Interviewer: The target is a DUF982 domain-containing protein from Hyphomicrobiales: MRDSWETPVKVMFNGDTRDSASTMDAADCVFSCCPEESGPVYDTAMRCFAEVFDERQSPTKARDAFVELIESSPSIEIVATR

The starting antibody Fv, numbered sequentially along each chain, is: VH: QVQLQESGPGLVAPSQSLSITCTVSGFSLTDAEINWVRQPPGKGLEWLGMILGPEAIAYNSALKSRLSISKDNSKSQVFLKMNSLHTDDTARYYCARTGQGALAYWGQGTTLTVSS VL: DIVLTQSPASLSASVGETVTITCRASGNIYDELAWYQQKQGKSPQLLVYYADNLADGVPSRFSGSGSGTQYSLKINSLQPEDFGSYYCQHGNFPRSTFGGGTKLEIK

Designer: All structures and outcomes here come from computational prediction, with nothing measured in an assay.

Interviewer: The first variant is VH G99V with VL P94A. G99 in CDR-H3 grazes target D54, and P94 in CDR-L3 rests against target F31 and M46. Should I worry about binding?

Designer: Yes, it is predicted to worsen sharply. No reliable pose emerges, so there are no new contacts to interpret. Losing proline may loosen a hydrophobic contact, or valine may crowd CDR-H3. The starting design remains the parent.

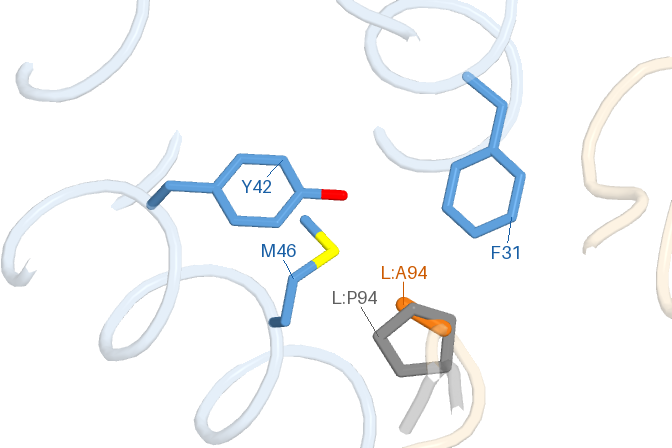
VL P94A is shown near target F31, Y42 and M46, with the old side chain gray, the new one orange and target residues blue. Only one of the repeated predictions is pictured each time, with dashes for its possible hydrogen bonds; the text follows the consensus of the predictions, so the two can differ.

Interviewer: What happens with VH I57L and VL P94D? I57 in CDR-H2 only brushes target F31, which P94 contacts along with M46.

Designer: Predicted binding deteriorates greatly, and again the antibody cannot be placed with confidence. Aspartate would bring charge to a nonpolar patch. Both variants so far remove P94, which suggests its rigid ring matters, though neither isolates it.

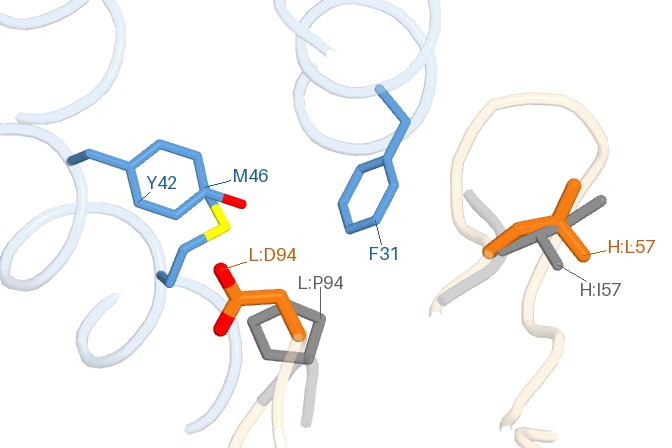
VL P94D and VH I57L are overlaid on the parent's pose, near target F31, Y42 and M46.

Interviewer: In CDR-H2, E55 forms a salt bridge with target R18, a hydrogen bond to S32 and a backbone hydrogen bond to D28. VH A58 skims target F31. Does VH E55L/A58L strengthen or weaken the complex?

Designer: It weakens the modelled complex severely, leaving no trustworthy pose. Leucine cannot replace glutamate's polar side-chain interactions, which is a plausible cause, but extra bulk at VH 58 could also contribute.

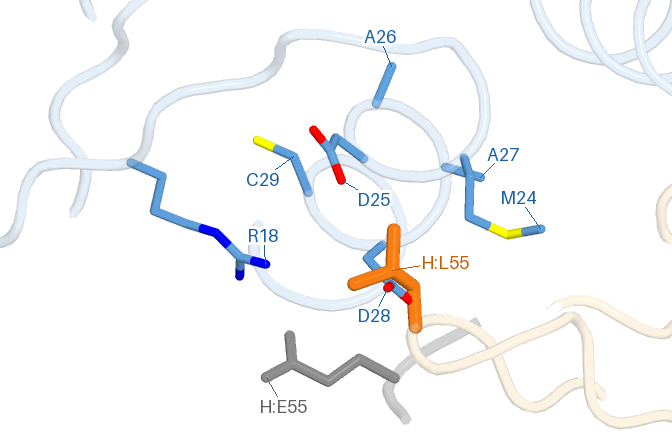
VH E55L is overlaid on the parent's pose, near target R18 and M24 through C29.

Interviewer: Is binding preserved, improved or reduced after VH G53S/T98V? G53 in CDR-H2 hardly reaches target D28, and T98 in CDR-H3 has no lasting target contact.

Designer: Improved, in the prediction, so this becomes the parent. S53 hydrogen-bonds to target D28, while VH E55 and A56 give up their backbone bonds to it. A56 also loses target A27, and E55 now sits near D28's like charge. The new hydroxyl probably suits that carboxylate, although T98V could help indirectly.

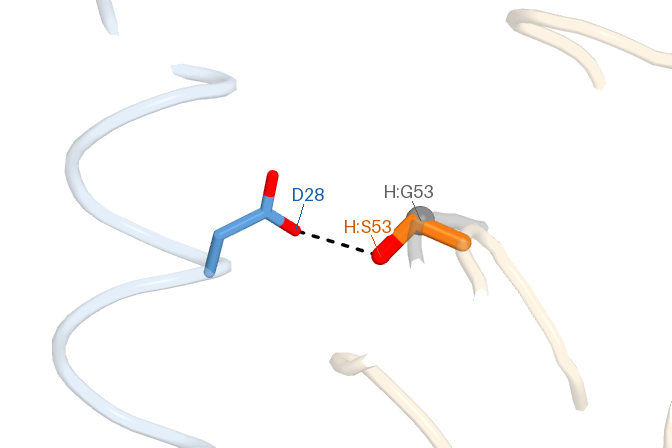
VH G53S is shown beside target D28.

Interviewer: Next is VH L52I with VL Y30L. L52 in CDR-H2 lies against target M24 and F53, and Y30 in CDR-L1 against target R47. Is there cause for concern?

Designer: Yes, binding is predicted to worsen. I52 keeps the same partners, but L30 scarcely reaches R47, and VL Y50 loses its hydrogen bond to target D54. There are gains too: VH S53 meets M24, VH Q100 makes a backbone hydrogen bond to D54, and VL E32 forms a salt bridge with R47. The lost ring against arginine may outweigh these, or isoleucine may fit less well.

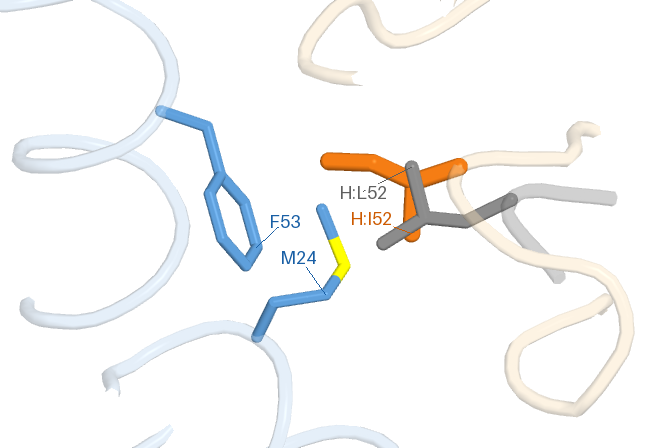
VH L52I is shown with target M24 and F53.

Interviewer: Neither E33 in CDR-H1 nor N92 in CDR-L3 touches the target consistently. What happens when the parent carries VH E33R and VL N92H?

Designer: Predicted binding improves, and both substitutions are carried forward. R33 lies against target F53 and forms a salt bridge with D54, while H92 leans on target R47. Arginine seems well matched here, offering a long stem to the ring and a positive tip to the acid. Both residues gain contacts, so the credit cannot be divided.

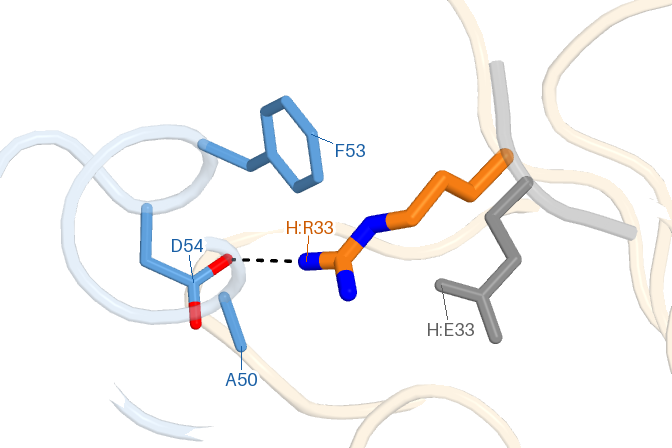
VH E33R is shown with target A50, F53 and D54.

Interviewer: VH S53 bonds to target D28, and F93 in CDR-L3 nestles among target A27, F31, M46, F49, A50 and F53. Does VH S53G with VL F93L strengthen or weaken the complex?

Designer: It weakens it in the model. Glycine loses the side-chain bond to D28, although VH E55 and A56 regain their backbone bonds there. L93 stays in the hydrophobic patch but no longer reaches A27 or F31. The missing hydroxyl would fit the earlier gain with serine, but this pair cannot settle the cause.

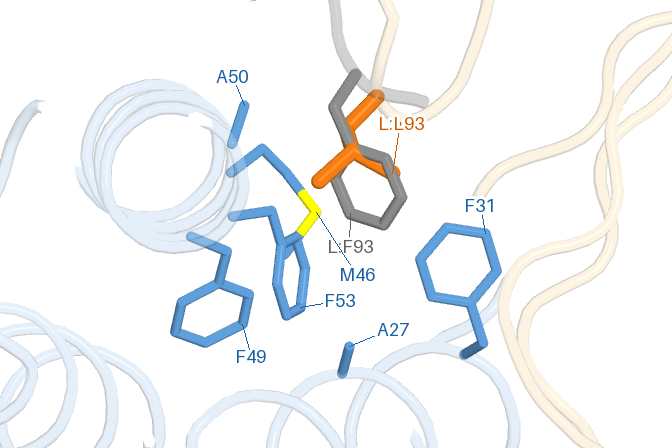
VL F93L is shown among target A27, F31, M46, F49, A50 and F53.

Interviewer: VH L52 contacts target M24 and F53, and VL H92 contacts target R47. Is binding preserved, improved or reduced by VH L52P with VL H92F?

Designer: Greatly reduced, by prediction, and the pose moves. P52 keeps only M24, while F92 leaves R47 and just brushes target F53 and D54. VH R33 loses its salt bridge and S53 its hydrogen bond. Instead, R33 bonds to the backbone of target F53, and VH P54 settles on target M24 and A27. Proline may distort CDR-H2, though either substitution could drive the movement.

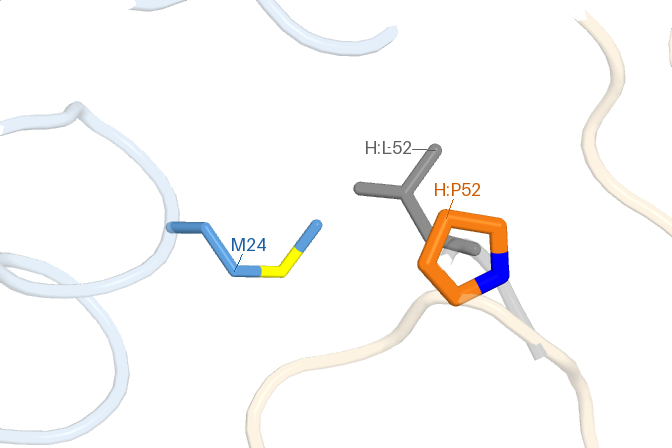
VH L52P is shown near target M24, with the parent overlaid on the new pose.

Interviewer: Should I be worried about VL N53D/F93S? N53 in CDR-L2 makes no stable target contact, while F93 fills that hydrophobic patch.

Designer: Yes, binding is expected to be far worse. S93 retains only target M46, and D53 makes glancing contact with target R56. A small polar serine probably leaves too much of the nonpolar surface uncovered.

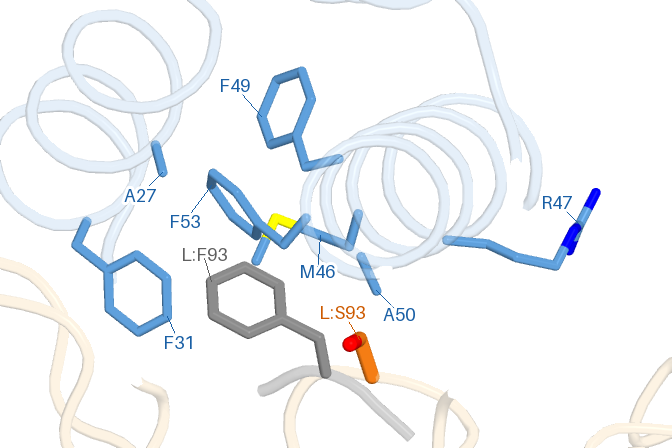
VL F93S is shown among target A27, F31, M46, R47, F49, A50 and F53.

Interviewer: What happens with VH R33G and VL F93L? R33 engages target F53 and D54, next to the patch that F93 occupies.

Designer: Computed binding deteriorates steeply. G33 has no consistent contact, and L93 holds only target F49, A50 and F53. Losing arginine's salt bridge and packing is a likely cause, perhaps compounded by the smaller side chain at VL 93.

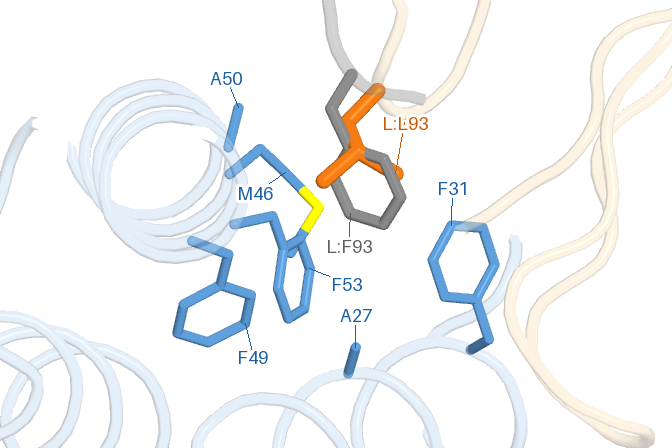
VL F93L is shown with target A27, F31, M46, F49, A50 and F53.

Interviewer: Does VH S53T with VL Y30H strengthen or weaken the complex? The serine bonds to target D28, and the tyrosine rests on target R47.

Designer: It does neither appreciably in the prediction, so the parent stays. T53 keeps the D28 bond and adds contact with target M24. H30 both rests on R47 and hydrogen-bonds to it. Each seems to conserve the useful feature, a hydroxyl at VH 53 and a flat ring at VL 30.

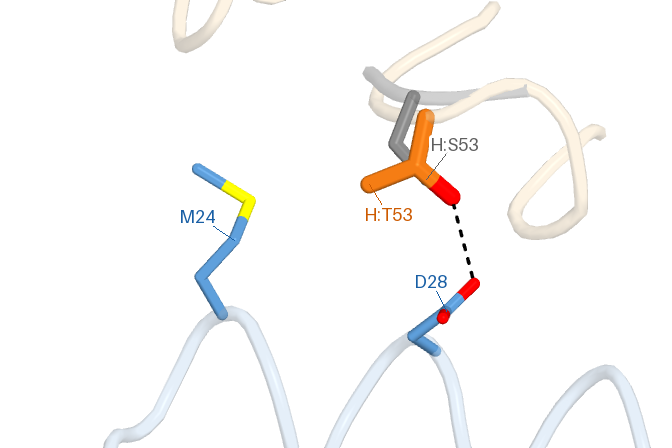
VH S53T is shown with target M24 and D28.

Interviewer: Is binding preserved, improved or reduced following VH L52P/S53G? These neighbours touch target M24 and F53 through leucine, and D28 through serine.

Designer: It is predicted to be much reduced. P52 and G53 merely graze M24. VH P54 moves against that methionine, and VH E55 no longer presses on D28. The loop probably suffers from losing a hydrophobic anchor and a hydrogen bond together.

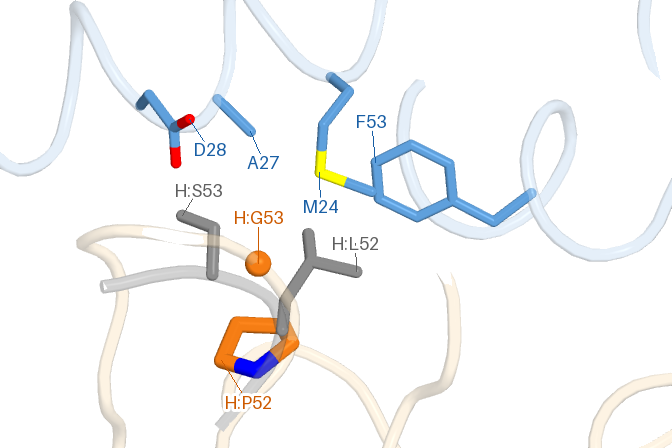
VH L52P/S53G is shown with target M24, A27, D28 and F53.

Interviewer: Now VH A102G accompanies VL F93L. A102 in CDR-H3 has no regular target contact, and F93 spans the hydrophobic patch. Should that worry me?

Designer: No, predicted binding is about the same, and the parent is kept. G102 still makes no lasting contact, while L93 touches target M46, A50 and F53. Unless A102G compensates, leucine appears adequate here. That points toward VH S53G and R33G as the main liabilities in the earlier F93L variants.

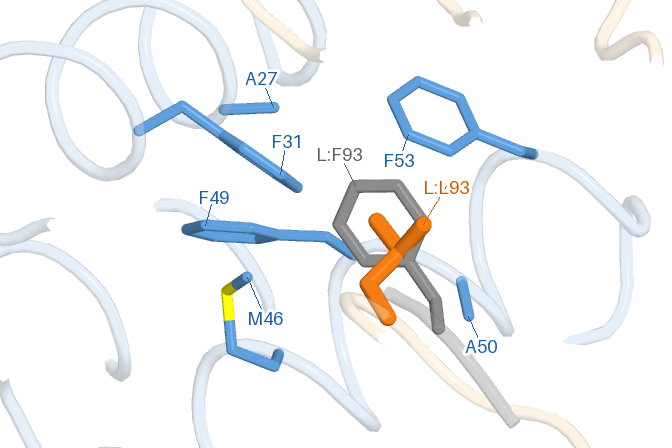
VL F93L is shown against target A27, F31, M46, F49, A50 and F53.

Interviewer: What happens with VH R33S and VL Y50P? R33 contacts target F53 and D54, while Y50 in CDR-L2 hydrogen-bonds to D54 and lies against both it and target R56.

Designer: Binding deteriorates in the model. Neither S33 nor P50 keeps a steady hold on the target. Stripping both partners from D54 is the likely reason, though proline might also disturb CDR-L2.

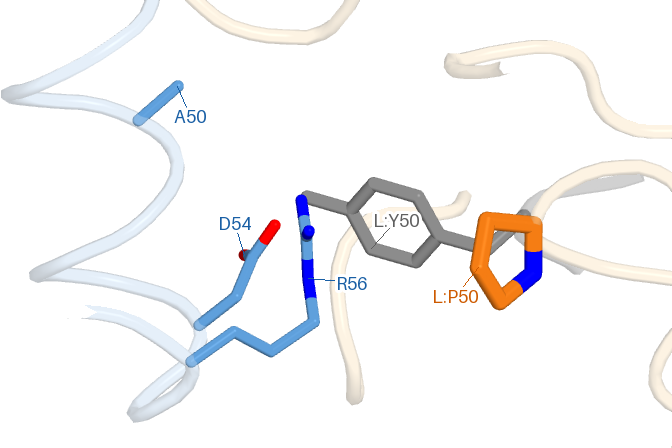
VL Y50P is shown with target A50, D54 and R56.

Interviewer: Does VL E32D/Y50L strengthen or weaken the complex? E32 in CDR-L1 touches target R47 but sits near the like charge of target E51, and Y50 meets target D54 and R56.

Designer: Neither, as far as the prediction shows, so the parent is unchanged. D32 withdraws from the interface, and L50 keeps only R56. Tyrosine's bond to D54 may be dispensable while VH R33 is present, or relief of the repulsion with E51 may offset its loss.

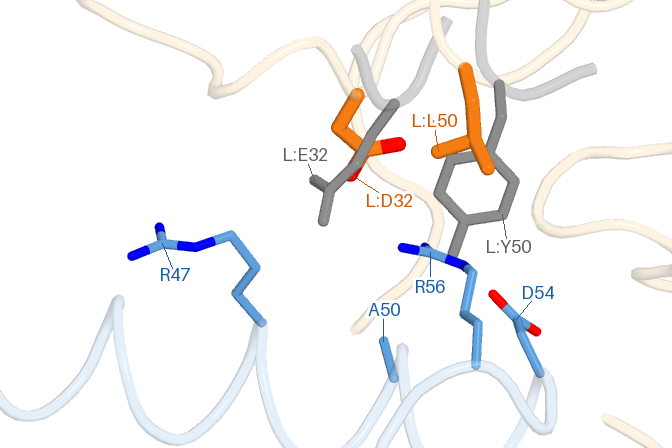
VL E32D/Y50L is shown with target R47, A50, D54 and R56.

Interviewer: VH E55 pairs with target R18 and bonds to S32, but also lies against the acidic D28. VL F93 covers the hydrophobic patch. Is binding preserved, improved or reduced by VH E55R with VL F93Y?

Designer: Reduced, according to the model. R55 gains a salt bridge with D28, but loses the S32 bond and faces R18 with a like charge. Y93 keeps the patch except for target A27. Pairing with R18 may matter more than pairing with D28, or tyrosine's hydroxyl may be unwelcome in nonpolar surroundings.

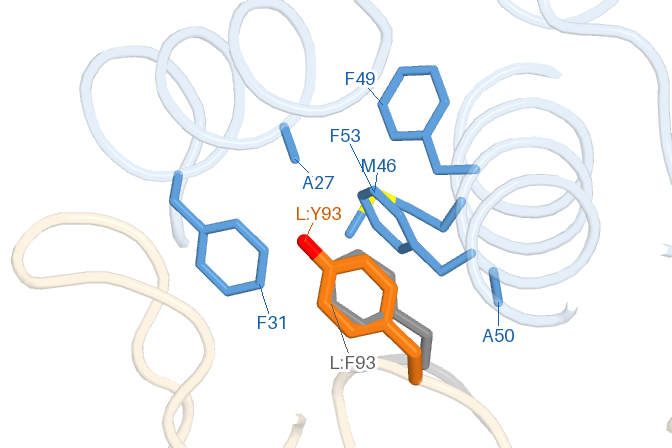
VL F93Y is shown among target A27, F31, M46, F49, A50 and F53.

Interviewer: Which design comes out best overall?

Designer: The one carrying VH E33R/G53S/T98V and VL N92H. It is predicted to bind far better than the start, with moderate confidence in its modelled interface. Its sequence is: VH: QVQLQESGPGLVAPSQSLSITCTVSGFSLTDARINWVRQPPGKGLEWLGMILSPEAIAYNSALKSRLSISKDNSKSQVFLKMNSLHTDDTARYYCARVGQGALAYWGQGTTLTVSS VL: DIVLTQSPASLSASVGETVTITCRASGNIYDELAWYQQKQGKSPQLLVYYADNLADGVPSRFSGSGSGTQYSLKINSLQPEDFGSYYCQHGHFPRSTFGGGTKLEIK

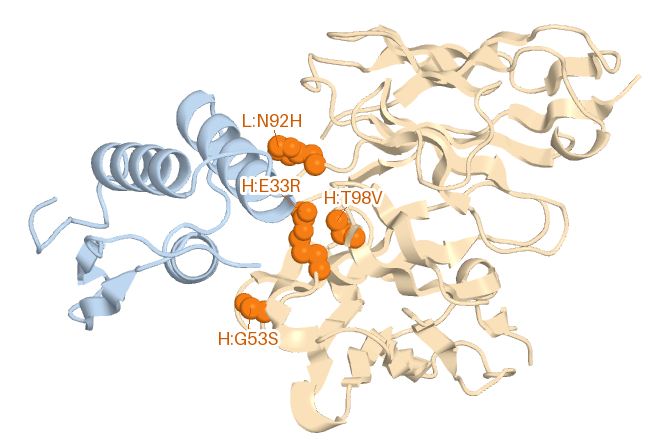
The final complex is shown with the target pale blue, the binder pale orange and the side chains that differ from the start as orange spheres.

Interviewer: So what does this target want from a binder?

Designer: The predictions favor nonpolar cover for the helical surface around target F31, M46, F49, A50 and F53. That means phenylalanine at VL 93, where leucine can be tolerated, with VL P94 beside it. VH L52 extends the cover to target M24, and VH M50 and A56 touch F31, though those two are never varied.

Around that core, they favor matched polar partners: arginine at VH 33 for target D54, serine or threonine at VH 53 for target D28, and glutamate at VH 55 for target R18 and S32. Target R47 appears suited to tyrosine or histidine at VL 30 and histidine at VL 92. VL 32 and 50 look more forgiving, accepting aspartate and leucine together.

They disfavor proline at VH 52, serine at VL 93, small residues at VH 33, glycine at VH 53, and replacing VL P94 or VH E55. Because every variant pairs two substitutions, each of these preferences remains an inference.